The target is a DUF2808 domain-containing protein from Cyanobacteriota, or possibly one domain of it: MKKLIYTVTFTLFLASSVTTAWAKNPNDAKFSHLGNSAAVPNIARIPDATHKFDVHVQGKALSELAIDLPEGISINKGIEVQNKLGQKIPTTVSINNKKATVAFSEPIVPGTTISIRMKVVNTPDYKETWHYPVSVKKVGMKEAIPLGLARIQTYGG

The starting binder is an 84-residue minibinder: SDEEDKLIKIMKKVSEEKRDKYPEYVDEFLEAFESYLSLKNGSGASGDNNDSNDDELQQIFIRLKMYLKKLLKDDNIAFDIDID

The predicted pose of the binder on its target:
């Protein structure tokens, strides 16, 4: 049987305060999900900002995390991953113009919250909500699965 | 909504077509899809916290769109998914 070919346009885009809603749902105990996000500083013309978001690891341990980089974003000093105590988690990071990949030296076990910190980020000098698609690999799985969009707000000055 | 209903049909069809090639990924997709349906159907029973459930539904729906974008990328299907 021939495969059907069709065009589908998804126009459903909704705002914005997505990360905190996951914390109180029964599914939050089963699935890894995104947490709080921010730019520090969040004024776009101030250079060398950190763009960061949390990941709440649930279900299976994670071996890798990937971030799609929107146009206009450059990360100049890599990505650092921290636990809740601010201690560095060992990683191997690969960044190109479109994607950053973080391989964890040891799998991140369920019940762990980590902070993903994109270091020395430069943006165009205007107000923007930067959308970073985030995906992760579970230990033993060949394909990354999506977690959603980390949304990071910057302001004009 | 009509857009959600169309998306649900597409998700089911794509999962059936792609299961042989990407069995683990499709299983993850279907689990996310079942979580979406469970939350959507449960929101009427929840009572007083509908705004929180709507935000959670939006987040899962974005994830489902990201799954579909990857599943359809290799098939030369003209498919434009706006995940923003």
């Amino acid at each position: 049987m021939k495969k059907l070919i069709y065009t589908v346009t998804f126009t459903l885009f909704l705002a914005s305060s997505v990360t905190t809603a996951w914390a109180k749902n029964p599914n939050d105990a089963k699935f890894s999900h995104l947490g709080n996000s921010a730019a520090v500083p969040n004024i776009a013309r101030i250079p060398d900002a950190t763009h960061k978001f949390d990941v709440h690891v649930q279900g299976k341990a994670l071996s890798e995390l990937a971030i799609d980089l929107p146009e206009g974003i450059s990360i100049n000093k890599g990505i650092e991953v921290q636990n809740k105590l601010g201690q560095k988690i060992p990683t191997t990071v690969s960044i190109n113009n479109k994607k950053a990949t973080v391989a964890f030296s040891e799998p991140i076990v369920p019940g762990t919250t980590i902070s993903i910190r994109m270091k020395v980020v430069n943006t165009p000098d205007y107000k923007e909500t930067w959308h970073y698609p985030v995906s992760v690999k579970k230990v033993g799985m060949k394909e990354a699965i999506p977690l959603g969009l980390a949304r990071i707000q910057t302001y004009g000055g | 909504s009509d857009e959600e209903d169309k998306l649900i049909k597409i998700m089911k069809k794509v999962s059936e077509e792609k299961r042989d090639k990407y069995p683990e990924y499709v299983d993850e997709f279907l689990e996310a899809f079942e979580s979406y349906l469970s939350l959507k159907n449960g929101s009427g029973a929840s009572g007083d916290n509908n705004d929180s459930n709507d935000d959670e539904l939006q987040q899962i729906f974005i994830r489902l769109k990201m799954y579909l974008k990857k599943l359809l990328k290799d098939d030369n299907i003209a498919f434009d998914i706006d995940i923003d």

The site centres on the target's I145, P146, L147, G148 and L149, a largely nonpolar stretch of strand, with P133, M141 and F31 nearby and the charged K138 and E143 alongside. Binder helix 3 lies against the strand through I62, R63, M66 and Y67, while its K70 pairs with target E143. From binder helix 2, Y25 and E28 rest on target M141 and I145, and E28 pairs with target K138.

All structures and binding effects here are computed predictions, not experimental findings. Each design is compared with the template, the best design up to that point.

## Design 1: positions 60 and 84

The effect of I to R at position 60 together with D to Q at position 84 is predicted to be positive for binding. In helix 3, I60 has no stable contact, whereas the longer arginine just reaches target P26 and N27. At the binder's C-terminus, D84 only grazes target H131 and L149, while Q84 settles against H131. A longer, neutral side chain may sit better on that ring, but the edits are not separated. The pose also moves, and binder S35 loses its hydrogen bond to target N27. This design becomes the template.

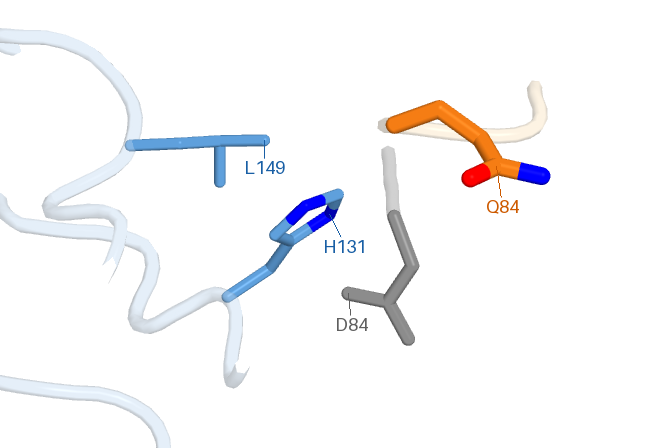
D to Q at position 84 beside target H131 and L149, with the old side chain gray, the new one orange and target residues blue. Throughout, dashed lines are the polar contacts of just the one model drawn; a bond that most other predictions lack is treated as absent in the text.

## Design 2: positions 30 and 67

L to E at position 30 with Y to S at position 67 seems, in the model, to diminish affinity severely. No reliable pose emerges. In the template, L30 of helix 2 lies against target L12, and Y67 of helix 3 covers target I145 and P146. Glutamate puts a charge at one nonpolar contact, and serine is probably too small to fill the other. Either could be responsible, and neither is kept.

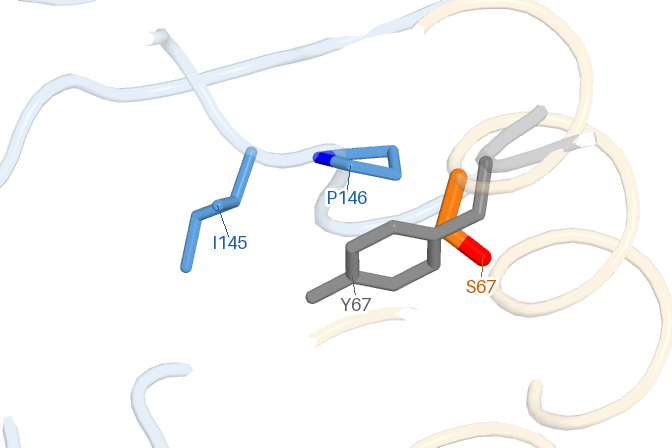
Y to S at position 67, with target I145 and P146.

## Design 3: position 16

With P in place of E at position 16, binding is expected to decrease relative to the template. E16 only brushes target V8, and proline makes no lasting contact. So small a loss explains little, especially as binder Q59 gains a contact with target L149 in the altered pose. More likely proline, which lacks a backbone amide hydrogen, disturbs helix 1. The edit is dropped.

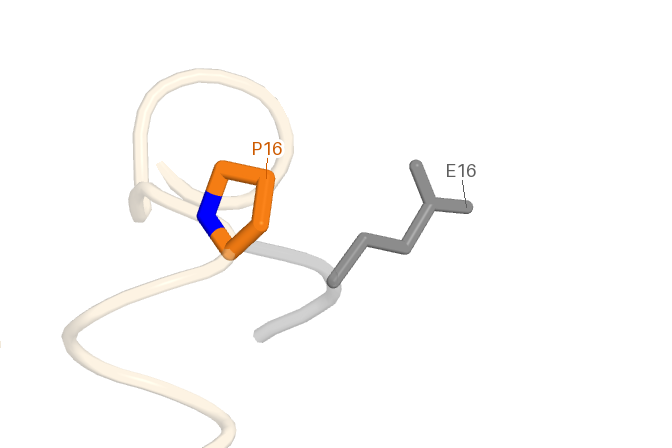
E to P at position 16, with no target residue close enough to draw.

## Design 4: position 24

For E to D at position 24, the computed affinity comes out about even with the template's. E24, in helix 2, rests on target M141, and the shorter aspartate hardly reaches it. As the pose adjusts, binder R63 gains a hydrogen bond to the backbone of target L147, and binder K70 loses its salt bridge to target E143. These changes may offset one another. The template stays.

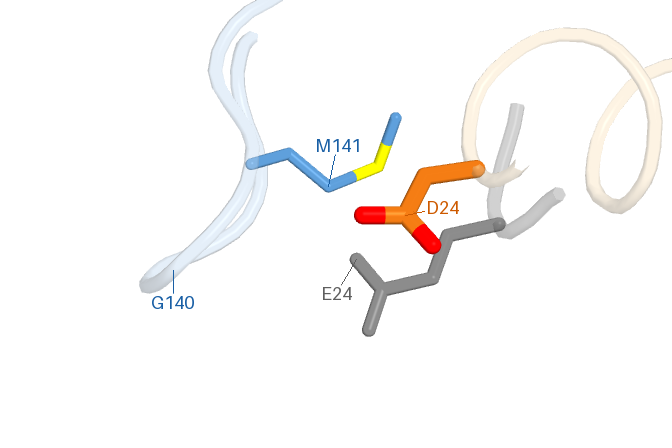
E to D at position 24, with target G140 and M141.

## Design 5: positions 25 and 63

Modelling suggests that, with Y to W at position 25 and R to I at position 63, the binder loses affinity. Y25 sits on target I145, but the bulkier tryptophan lies against E143 instead. I63 keeps the arginine's contact with target L147 and adds G148, though its side chain cannot hydrogen-bond. In the new pose, binder K70 loses a hydrogen bond to the backbone of target A144, and binder I83 leaves target L149. The cost may lie in this rearrangement and cannot be assigned to either edit. Both are discarded.

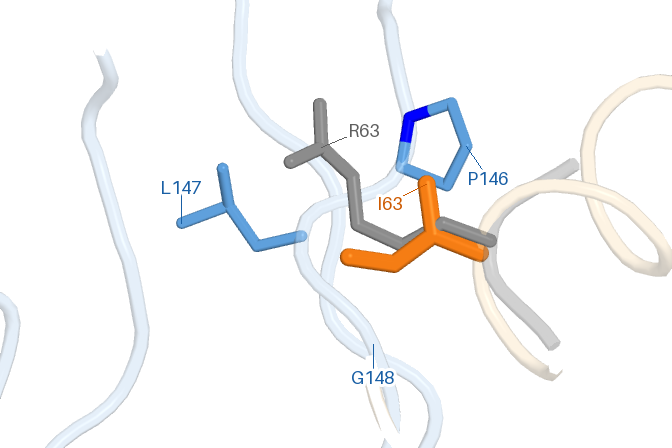
R to I at position 63, with target P146, L147 and G148.

## Design 6: positions 25 and 84

The variant with Y to K at position 25 and Q to W at position 84 is predicted to be a much weaker binder than the template. The model cannot place it with confidence. Lysine replaces the ring on target I145 with a flexible, charged chain, and tryptophan brings considerable bulk to where Q84 meets target H131. Either might spoil the fit, and the template is unchanged.

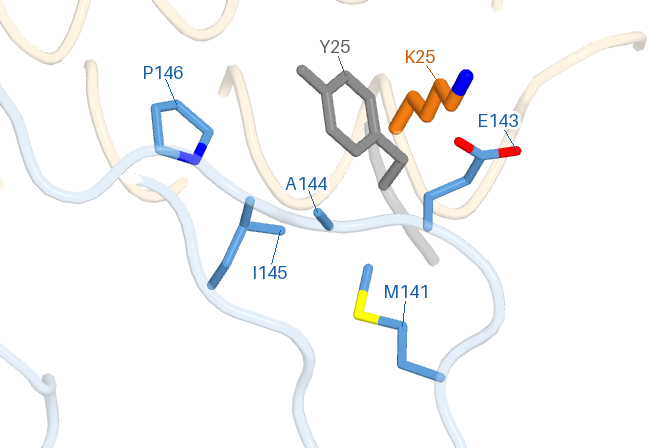
Y to K at position 25, with target M141, E143, A144, I145 and P146.

## Design 7: position 48

The predicted effect of D to S at position 48 is roughly neutral. Neither side chain holds a contact with the target from this binder loop, so although the pose moves, the charge appears dispensable. The edit is not carried forward.

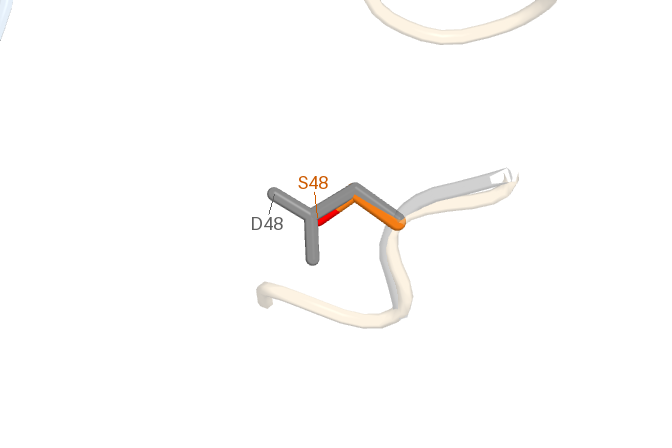
D to S at position 48, with no target residue within drawing range.

## Design 8: position 12

K to Y at position 12 seems to diminish the modelled affinity. The pose changes, but neither lysine nor tyrosine engages the target from this spot in helix 1, so the contacts do not explain the loss. K12 stays.

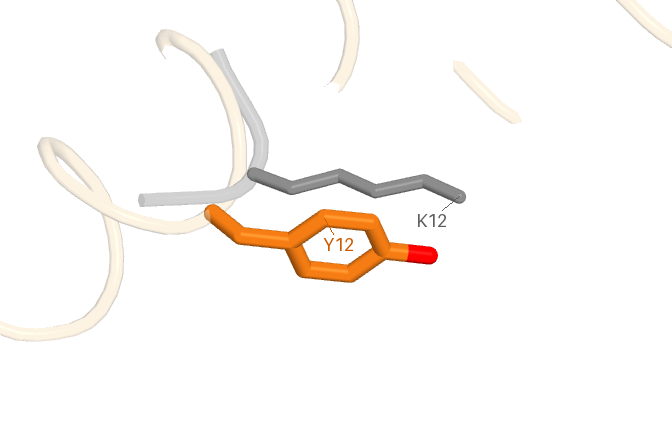
K to Y at position 12, with no target residue near enough to show.

## Design 9: position 38

Once S to A at position 38 is made, binding is expected to stay about level with the template. Alanine generally suits a helix, but here in helix 2 it finds no lasting partner on the target, just as serine finds none. The pose moves, and the template is retained.

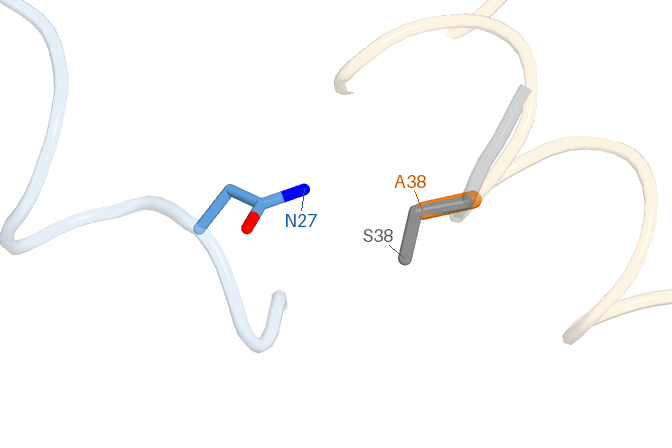
S to A at position 38, with target N27.

## Design 10: positions 25 and 34

With Y to F at position 25 and E to A at position 34, the predicted affinity comes out behind the template's. F25 actually touches more of the target than Y25, adding M141, E143 and P146 to I145. Position 34, also in helix 2, makes no stable contact either way. However, the binder repositions, breaking its K70 salt bridge to target E143 and its I83 contact with target L149. Wider local contact evidently does not guarantee a better interface, though the missing hydroxyl cannot be blamed alone. Neither edit is kept.

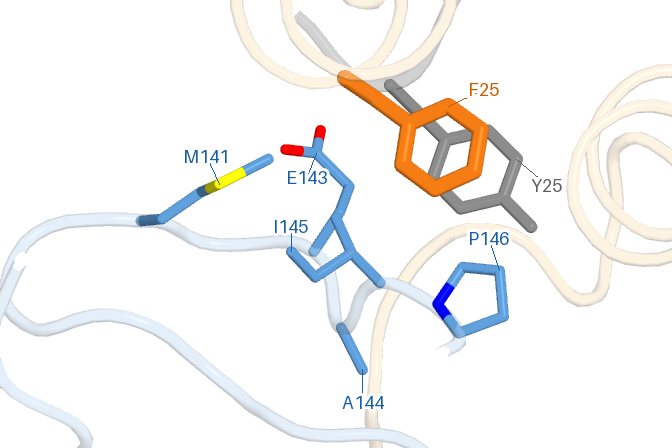
Y to F at position 25, with target M141, E143, A144, I145 and P146.

## Design 11: positions 30 and 67

Modelling suggests that, with L to N at position 30 and Y to F at position 67, the binder roughly retains its affinity. N30 gives up the contact with target L12, while F67 still covers target I145 and P146 in the shifted pose. The ring at 67 therefore seems to matter more than its hydroxyl. The L12 contact looks expendable, which points to the lost ring or the added charge as the trouble in design 2. The template stands.

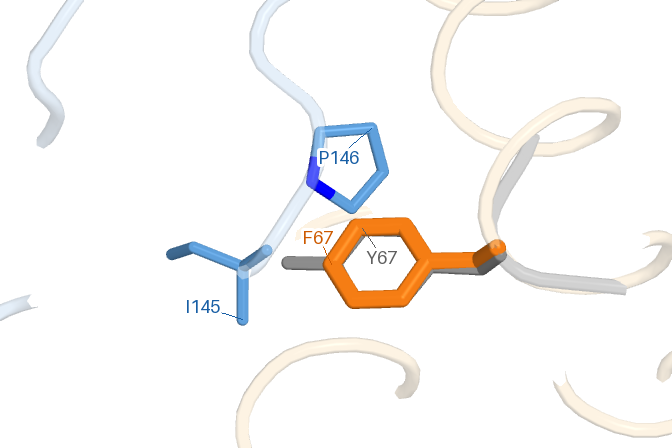
Y to F at position 67, with target I145 and P146.

## Design 12: position 32

The variant with A to F at position 32 is predicted to be a stronger binder than the template. Alanine makes no stable contact from helix 2, whereas phenylalanine reaches target F31. With the change of pose, binder S35 regains its hydrogen bond to target N27, and binder Q59 loses one to the backbone of target L149. This single edit earns the credit, plausibly by burying nonpolar surface between the two rings. The design becomes the template.

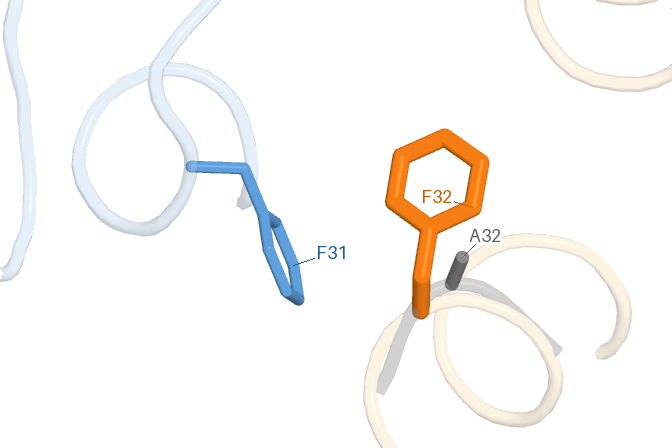
A to F at position 32, with target F31.

## Design 13: position 80

The effect of D to V at position 80 is computed to be about neutral. In the binder's tail, D80 makes a backbone-to-backbone hydrogen bond with target Y6. With valine the pose moves and that bond disappears, so it probably contributes little. The edit is not adopted.

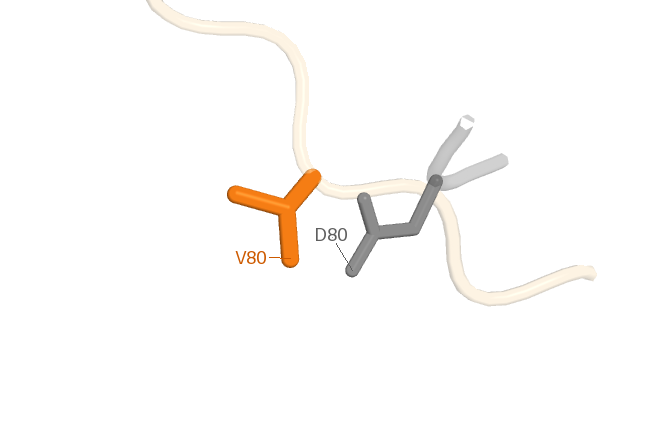
D to V at position 80, with no target residue close enough to draw.

## Design 14: positions 33 and 46

F to I at position 33 with S to G at position 46 seems to enhance the predicted affinity. Neither position, one in helix 2 and one in a loop, holds a target contact before or after. The gains appear elsewhere: binder D55 forms a salt bridge with target R151, binder Q59 lies against the same arginine, and binder I83 reaches target H131. Altered internal packing or a more flexible loop may let the binder reseat, but the two edits cannot be told apart. Both enter the template.

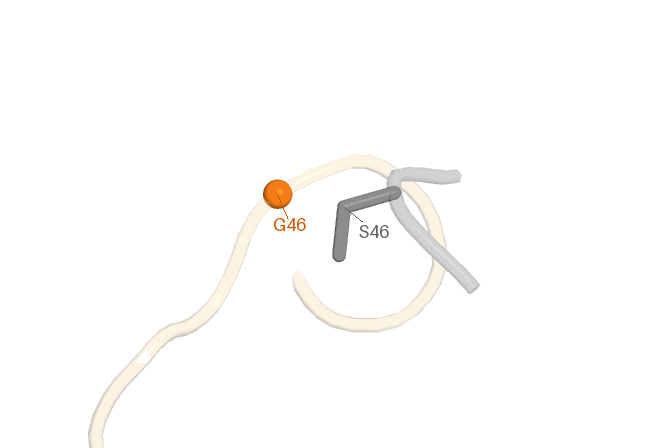
S to G at position 46, with no target residue near enough to show.

## Design 15: positions 63 and 67

With R to E at position 63 and Y to F at position 67, binding is expected to fall far below the template's. No dependable pose is found. In the template, R63 lies along target P146, L147 and G148 and hydrogen-bonds to the backbone of target S32 and P146, while Y67 covers target I145 and P146. Glutamate is shorter and cannot donate hydrogen bonds to backbone carbonyls. Since F67 is tolerated in design 11, albeit on an earlier template, the arginine's loss is the likelier cause. Both edits are dropped.

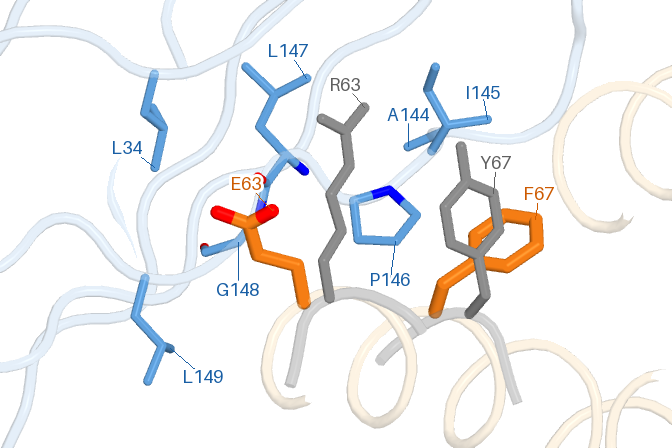
R to E at position 63 and Y to F at position 67, with target L34 and A144 through L149.

## What the target wants

The best design is design 14, which carries F32, I33, G46, R60 and Q84. It has a confidently modelled interface and is predicted to bind far better than the starting binder.

Its sequence is: SDEEDKLIKIMKKVSEEKRDKYPEYVDEFLEFIESYLSLKNGSGAGGDNNDSNDDELQQRFIRLKMYLKKLLKDDNIAFDIDIQ

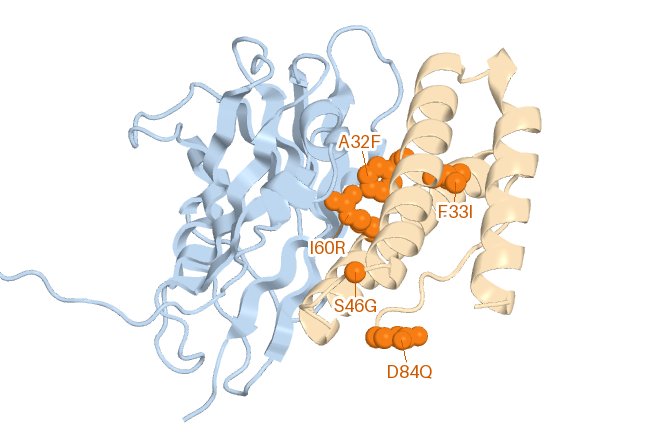
The final complex, with the target pale blue, the binder pale orange and side chains that differ from the start as orange spheres.

The predictions favor nonpolar cover for the target's strand from I145 to L149, supplied by binder I62, M66, Y67 and I83. Position 67 appears to need a ring, either tyrosine or phenylalanine. Arginine is favored at 63, where it both lies along the strand and bonds to the target's backbone, and tyrosine at 25, against target I145. Every replacement at 25 or 63 fares worse, though always alongside a second edit. The clearest single gain is phenylalanine at 32, facing target F31.

Around this core, the final model pairs opposite charges: binder E28 with target K138, binder E31 with target K30, binder D55 with target R151, binder R60 with target D28, and binder K70 with target E143. None is tested by an edit of its own, and binder E56 remains close to the like-charged target D28.

The tested edits at binder positions 24, 38, 48 and 80 make little predicted difference. The predictions argue against proline within helix 1, tyrosine at 12 and, less cleanly, an acid at 63 or a small polar residue at 67. Positions without any target contact still deserve attention, since edits there can change how the whole binder sits.